User: The target is UvsY: MNLEDLKEEAKKDLPILNHEHMEQESFKNQIIKPKWLEYKTNFEQLLIMRRSEHQKLYREKWEYYGGKSDAKVYAARPFDIKVLKNDLQMYIQSDDEILELQNKIAYYELIIKYIEGVVKSIDNRGWDIRHAQDWKKFEAGMI

The starting minibinder is: SAAYLQFFPSRDAAVEALAEYGIPAADIEEIVDGFPDRIDSRGRLALSDAVDQYVIDQMTRKARRR

Here is the predicted structure of the unmutated complex.
């Protein structure tokens, strides 16, 4: 399930297609809204875990680029440049593992923002159905 | 607590945390398959990716049953 899968699902969920049975279209909101909120909660939990991981990895890289890690770390991944304290943030923020994790966090934030937009559209869908029914009643009463 | 799926120093620590989180043992075995007992920072990132993919796959399977 990626952003494109969510977009395709929204294309199926959001349209008001059965204009002759608006009550069925209204009841559809009770089915789709809890599903989209469940998606939101799952991605929010992933985001929380990756943010916590980012904080820990950042400290680990601070120690690594500052020369303060265990000797076995440098044996496996050599780094013998003496980095000044003022330069540590630049080395950490350009670290491939930090960048990979930041990109994953940004992706989950994007997905959650999209889902929030869908949930708002589901709420608006309920009002749009009511408005369409009110216009049908108004037109019928103009006889 | 929701924080059990963080950095783990070993595969066995990850298995224990995932079990405490409530993931079935068979699914935990699939998540940790091929990981060494000792995990460095790159291994921990790869494990985090595997856990995320499991959660995403569960959402996909549930969505297909609807």
């Amino acid at each position: 399930m990626n952003l494109e899968d969510l977009k395709e699902e929204a294309k199926k969920d959001l349209p008001i297609l059965n204009h002759e049975h608006m009550e069925q279209e209204s009841f559809k909101n009770q089915i789709i809204k809890p599903k989209w909120l469940e998606y939101k909660t799952n991605f929010e939990q992933l985001l929380i875990m990756r943010r916590s991981e980012h904080q820990k990895l950042y400290r680990e890289k601070w120690e690594y680029y500052g020369g303060k890690s265990d000797a076995k770390v440098y044996a496996a991944r050599p780094f013998d440049i003496k980095v000044l304290k003022n330069d540590l943030q630049m080395y950490i923020q350009s670290d491939d593992e930090i960048l990979e994790l930041q990109n994953k966090i940004a992706y989950y934030e994007l997905i959650i923002k999209y889902i929030e937009g869908v949930v708002k559209s589901i709420d608006n869908r309920g009002w749009d159905i009511r408005h369409a029914q009110d216009w049908k009643k108004f037109e019928a009463g103009m006889i | 607590s929701a924080a059990y799926l963080q950095f783990f120093p070993s595969r066995d620590a990850a298995v224990e945390a995932l079990a405490e989180y409530g993931i079935p043992a068979a699914d935990i075995e699939e998540i940790v398959d091929g990981f060494p007992d000792r995990i460095d920072s790159r291994g921990r990132l790869a494990l985090s990716d595997a856990v995320d993919q499991y959660v995403i796959d569960q959402m996909t399977r549930k969505a297909r049953r609807r």

Reply: All structures and binding effects here come from computation, not measurement.

User: Would a binder with Ala3 to Ile and Thr60 to Ser bind less well than the starting baseline?

Reply: Yes, far less well, by prediction. Thr60 hydrogen-bonds to the backbone of target Met1, whereas Ser60 only grazes that residue. Ile3 finds no steady contact, and binder Arg66 leaves target Lys35.

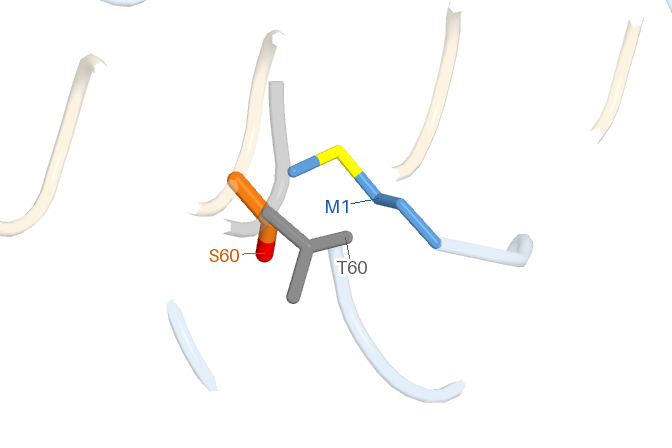
Thr60 to Ser beside target Met1, with the old side chain gray, the new orange and the target blue. Here and below, any dashes link polar atoms that lie close in one sampled model; only those that persist from model to model count as bonds in the text.

User: Is binding preserved with Arg44 to Lys, Ser48 to Glu, Asp49 to Leu and Ala63 to Phe?

Reply: No, predicted binding falls sharply, and no reliable pose emerges. Ser48 hydrogen-bonds to target Arg50 and Glu53, and Asp49 pairs with target Lys104. Glutamate may repel Glu53, and leucine cannot form a salt bridge.

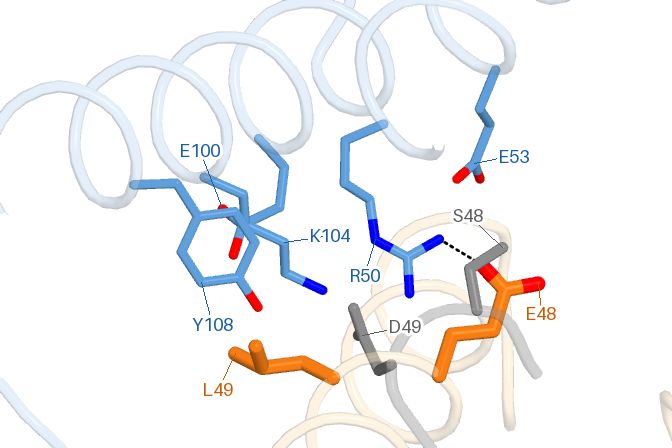
Ser48 to Glu and Asp49 to Leu near target Arg50, Glu53 and Lys104.

User: Do Arg44 to Asn and Met59 to Asn bring stronger binding?

Reply: No, modelled binding weakens greatly. Position 44 loses its salt bridge to target Glu60. Met59 nestles among target Met1, Tyr39, Asn42 and Phe43, but the shorter, polar asparagine reaches only Asn42, and the binder shifts.

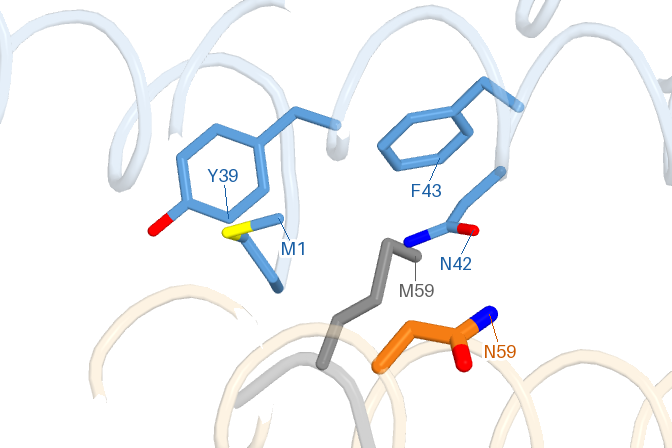
Met59 to Asn among target Met1, Tyr39, Asn42 and Phe43.

User: Could Ala3 to Ile, Ala13 to Val, Pro36 to Val and Thr60 to Ser cost some grip?

Reply: No, the predicted grip tightens, making this the baseline. Ile3, Tyr4 and Phe7, in the binder's first helix, gain contact with target Met49, and Ser60 keeps the hydrogen bond to target Met1. Only the valines distinguish this from the first candidate. Neither has a steady target contact, so they may act through the fold.

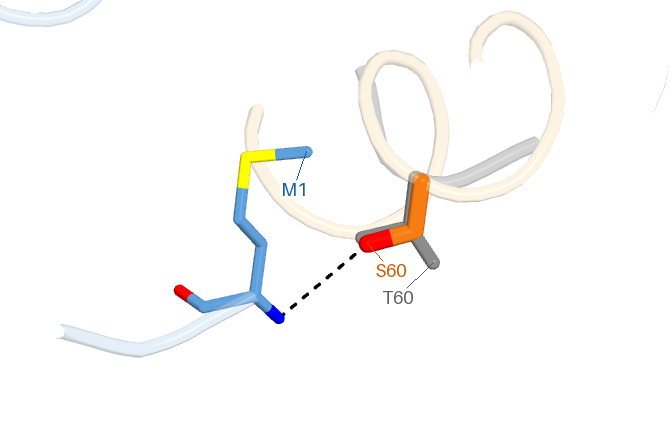
Thr60 to Ser beside target Met1.

User: Are Glu30 to Asp, Ile31 to Leu and Phe35 to Asn expected to increase affinity?

Reply: Yes, an increase is expected, and this becomes the baseline. These positions, in helix 3 and the following loop, lie off the interface. Binder Phe7 gains target Leu46 and binder Arg42 regains a salt bridge to target Glu97, while Ser60 loses its hydrogen bond. Any benefit appears indirect.

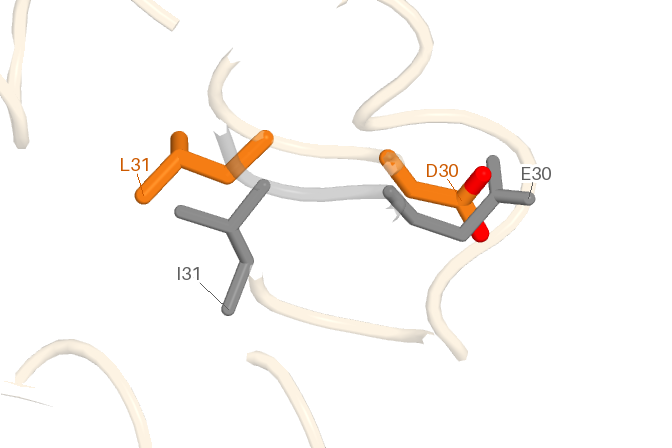
Glu30 to Asp and Ile31 to Leu, with no target residue nearby.

User: Would Arg42 to Phe, Asp52 to Pro and Lys62 to Gln weaken binding?

Reply: Yes, severely in the prediction, leaving the pose uncertain. All three remove salt-bridge partners: Arg42 for target Glu97 and Glu100, Asp52 for target Arg50, and Lys62 for target Glu38. Proline may also distort the binder's helix 4.

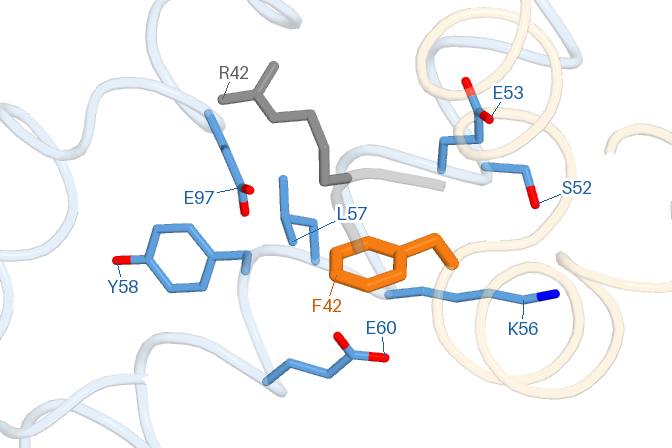
Arg42 to Phe, overlaid on the baseline pose, near target Leu57, Glu60 and Glu97.

User: Is binding preserved with Glu29 to Asp and Asp33 to His?

Reply: Yes, predicted binding is essentially preserved, and the baseline stays. Neither helix 3 position steadily touches the target, before or after.

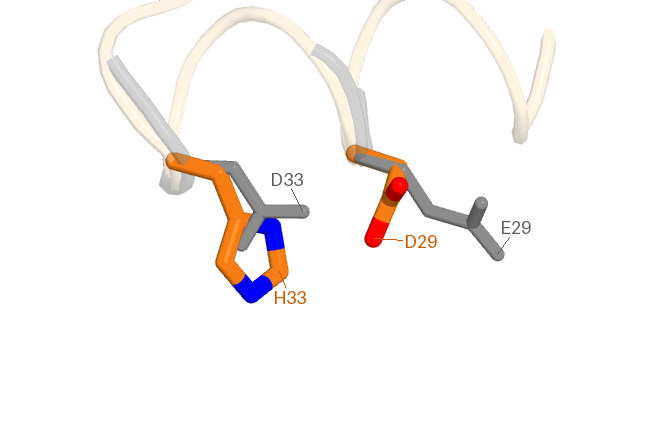
Glu29 to Asp and Asp33 to His, with no target residue nearby.

User: Do Tyr21 to Arg and Glu29 to Asp strengthen binding?

Reply: No, computed binding about matches the baseline, which remains. Both sit away from the target. Binder Asp52 gains a salt bridge to target Lys104 while binder Tyr4 loses target Met49 and Glu53, perhaps an even trade.

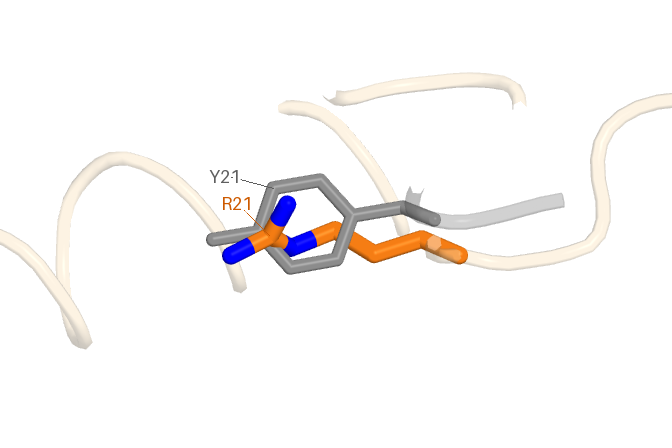
Tyr21 to Arg, with no target residue nearby.

User: Could Phe7 to Ser and Met59 to Lys loosen the grip?

Reply: Yes, the modelled grip loosens drastically, with no dependable pose. Phe7 covers target Gln45, Leu46 and Met49, probably too much surface for serine. Lysine would bring charge into Met59's largely hydrophobic site.

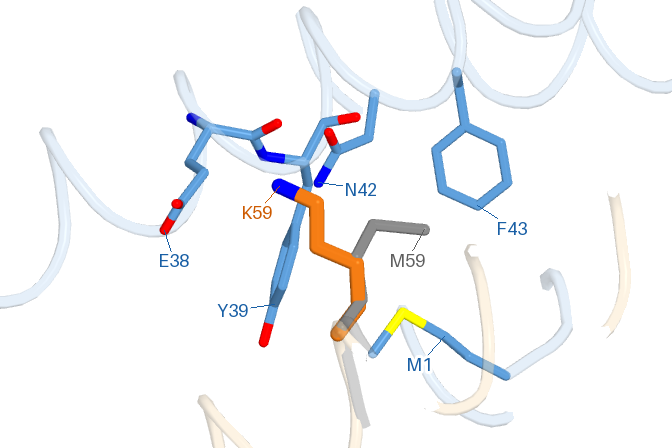
Met59 to Lys, overlaid on the baseline pose, near target Met1, Tyr39, Asn42 and Phe43.

User: Are Leu47 to Ile and Gln53 to Leu expected to raise affinity?

Reply: Yes, a rise is expected, and both join the baseline. Neither helix 4 position makes steady target contact. Nearby, binder Asp52 trades packing against target Leu46 for a salt bridge with target Lys104, though the contacts alone don't settle the cause.

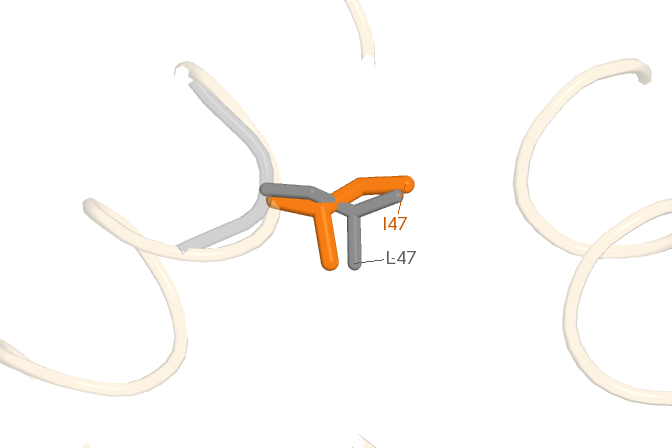
Leu47 to Ile, with no target residue nearby.

User: Would a candidate with Arg42 to Tyr, Ser48 to Lys and Ala63 to Val bind less well?

Reply: Yes, much less well, as modelled. Tyr42 loses arginine's salt bridge to target Glu100. Lys48 pairs with target Glu53 but gives up serine's side-chain hydrogen bonds, and binder Tyr4 loses target Met49 and Glu53. Val63's closer packing against target Tyr39 evidently doesn't compensate.

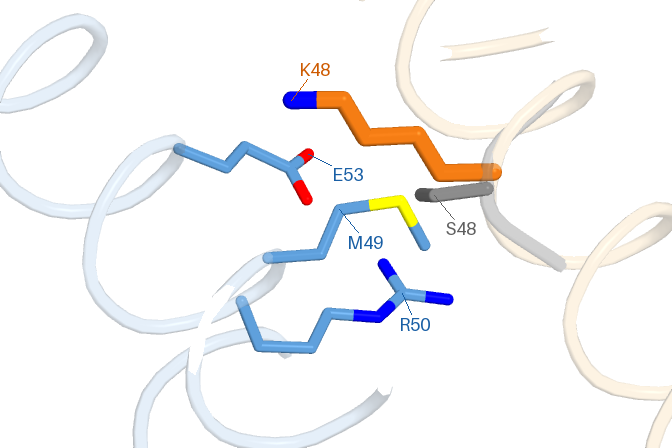
Ser48 to Lys near target Met49, Arg50 and Glu53.

User: Is binding preserved with Asp49 to Glu and Val55 to Leu?

Reply: No, predicted binding drops steeply. Asp49 bridges target Arg50 and Lys104, whereas Glu49 merely brushes Arg50, suggesting that length matters as well as charge. Leu55 keeps valine's contacts with target Asn42 and Leu46, but binder Ser41 and Leu45 lose target Glu97.

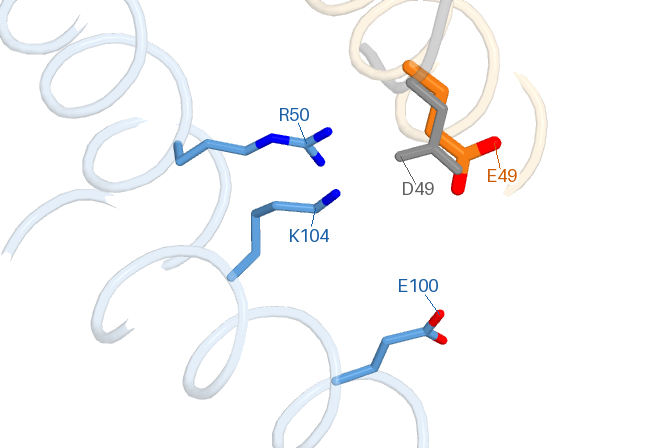
Asp49 to Glu near target Arg50, Glu100 and Lys104.

User: Do Ser48 to Trp, Asp52 to Tyr and Ala63 to Thr bring stronger binding?

Reply: No, computed binding is far weaker, and no convincing pose forms. Large rings may crowd the polar network around target Arg50. Tyrosine also lacks the charge that lets Asp52 bridge target Arg50 and Lys104.

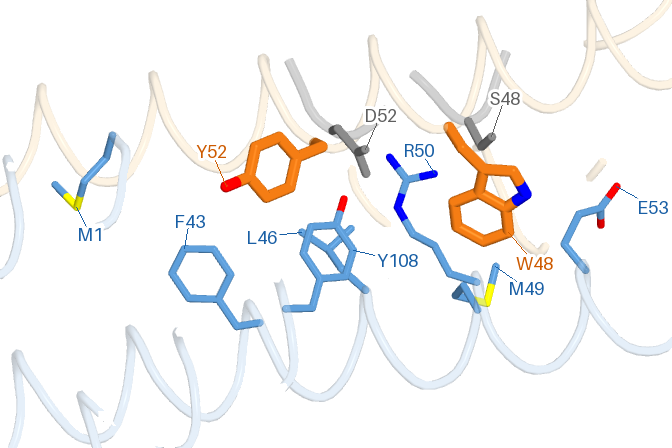
Ser48 to Trp and Asp52 to Tyr near target Arg50, Glu53 and Tyr108.

User: Could Phe7 to Gln, Arg42 to Glu, Leu45 to Arg and Lys62 to Arg cost some grip?

Reply: Yes, the predicted grip loosens. Gln7 only skims the patch phenylalanine covers. Glu42 loses the salt bridge to target Glu100, which Arg45 takes over while abandoning leucine's packing against target Glu97 and Leu101. Arg62 keeps the bridge to target Glu38.

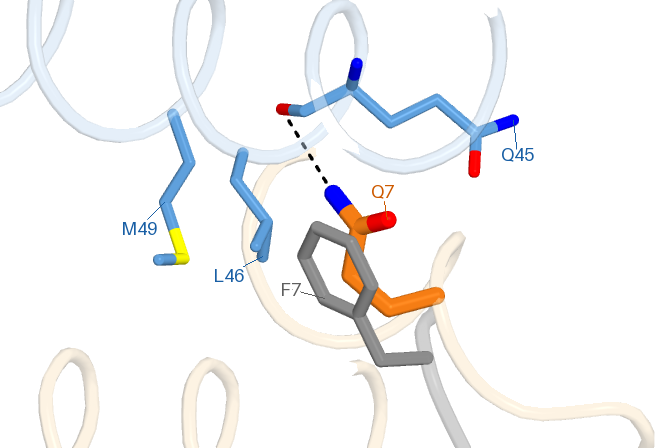
Phe7 to Gln near target Gln45, Leu46 and Met49.

User: Are Val51 to Pro, Lys62 to Met and Arg66 to His expected to increase affinity?

Reply: No, a large decrease is expected, with the pose unresolved. Val51 rests against target Met49, and proline could kink helix 4 there. Lys62 and Arg66 both pair with target Glu38, which methionine and mostly neutral histidine are unlikely to match.

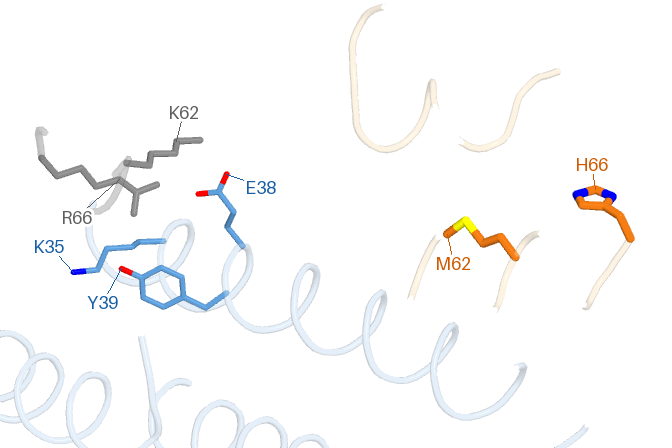
Lys62 to Met and Arg66 to His, overlaid on the baseline pose, near target Lys35, Glu38 and Tyr39.

User: Would Ser48 to Ile, Asp49 to Gly, Ile56 to Glu and Ser60 to Phe weaken binding?

Reply: Yes, weaker binding is predicted. Ile48 keeps packing but loses serine's hydrogen bonds, Gly49 forfeits aspartate's salt bridges, and binder Asp52 loses its bridge to target Lys104. These losses seem to outweigh Glu56's new hydrogen bonds to target Met1 and Tyr108, and Phe60's contact with target Asp5.

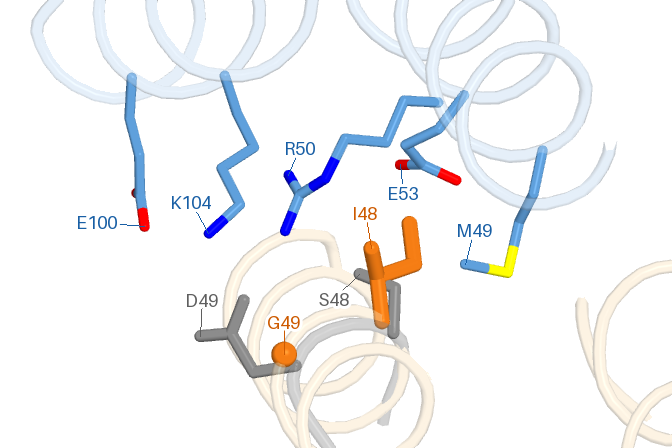
Ser48 to Ile and Asp49 to Gly near target Arg50, Glu53 and Lys104.

User: Is binding preserved with Arg42 to Ser, Asp49 to Trp and Met59 to Tyr?

Reply: No, modelled binding is greatly reduced, with no trustworthy pose. Positions 42 and 49 lose the charges behind their salt bridges, and rigid tyrosine may not fit where methionine flexes between target Tyr39 and Phe43.

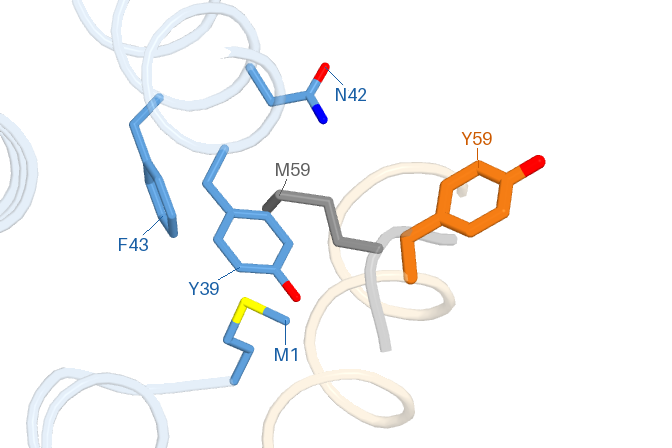
Met59 to Tyr, overlaid on the baseline pose, near target Met1, Tyr39, Asn42 and Phe43.

User: Which design is best overall?

Reply: The baseline carrying Ile3, Val13, Asp30, Leu31, Asn35, Val36, Ile47, Leu53 and Ser60 is predicted to bind far better than the start: SAIYLQFFPSRDVAVEALAEYGIPAADIEDLVDGNVDRIDSRGRLAISDAVDLYVIDQMSRKARRR

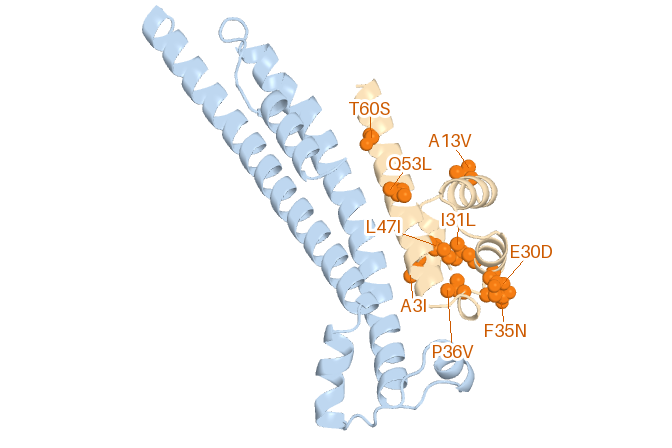
The final complex, with the target pale blue, the binder pale orange and mutated side chains as orange spheres.

User: What does this target want from a binder?

Reply: The predictions favor an intact helix 4 with a polar center: small Ser48 hydrogen-bonding to target Arg50 and Glu53, and short, acidic Asp49 and Asp52 bridging target Arg50 and Lys104. Positive side chains flank it, with Arg42 meeting target Glu100, Arg44 target Glu60, and Lys62 and Arg66 target Glu38.

They also favor nonpolar packing: aromatic Tyr4 and Phe7 with Val51 around target Met49, Leu45 against target Leu101, Val55 against target Leu46, and flexible Met59 by target Tyr39 and Phe43.

They disfavor prolines within helix 4, bulk at binder positions 48, 49 and 52, lost salt bridges, and polar replacements for Phe7 or Met59. Gains come mainly with mutations outside the contact surface. Because mutations arrive in groups, each individual preference remains an inference.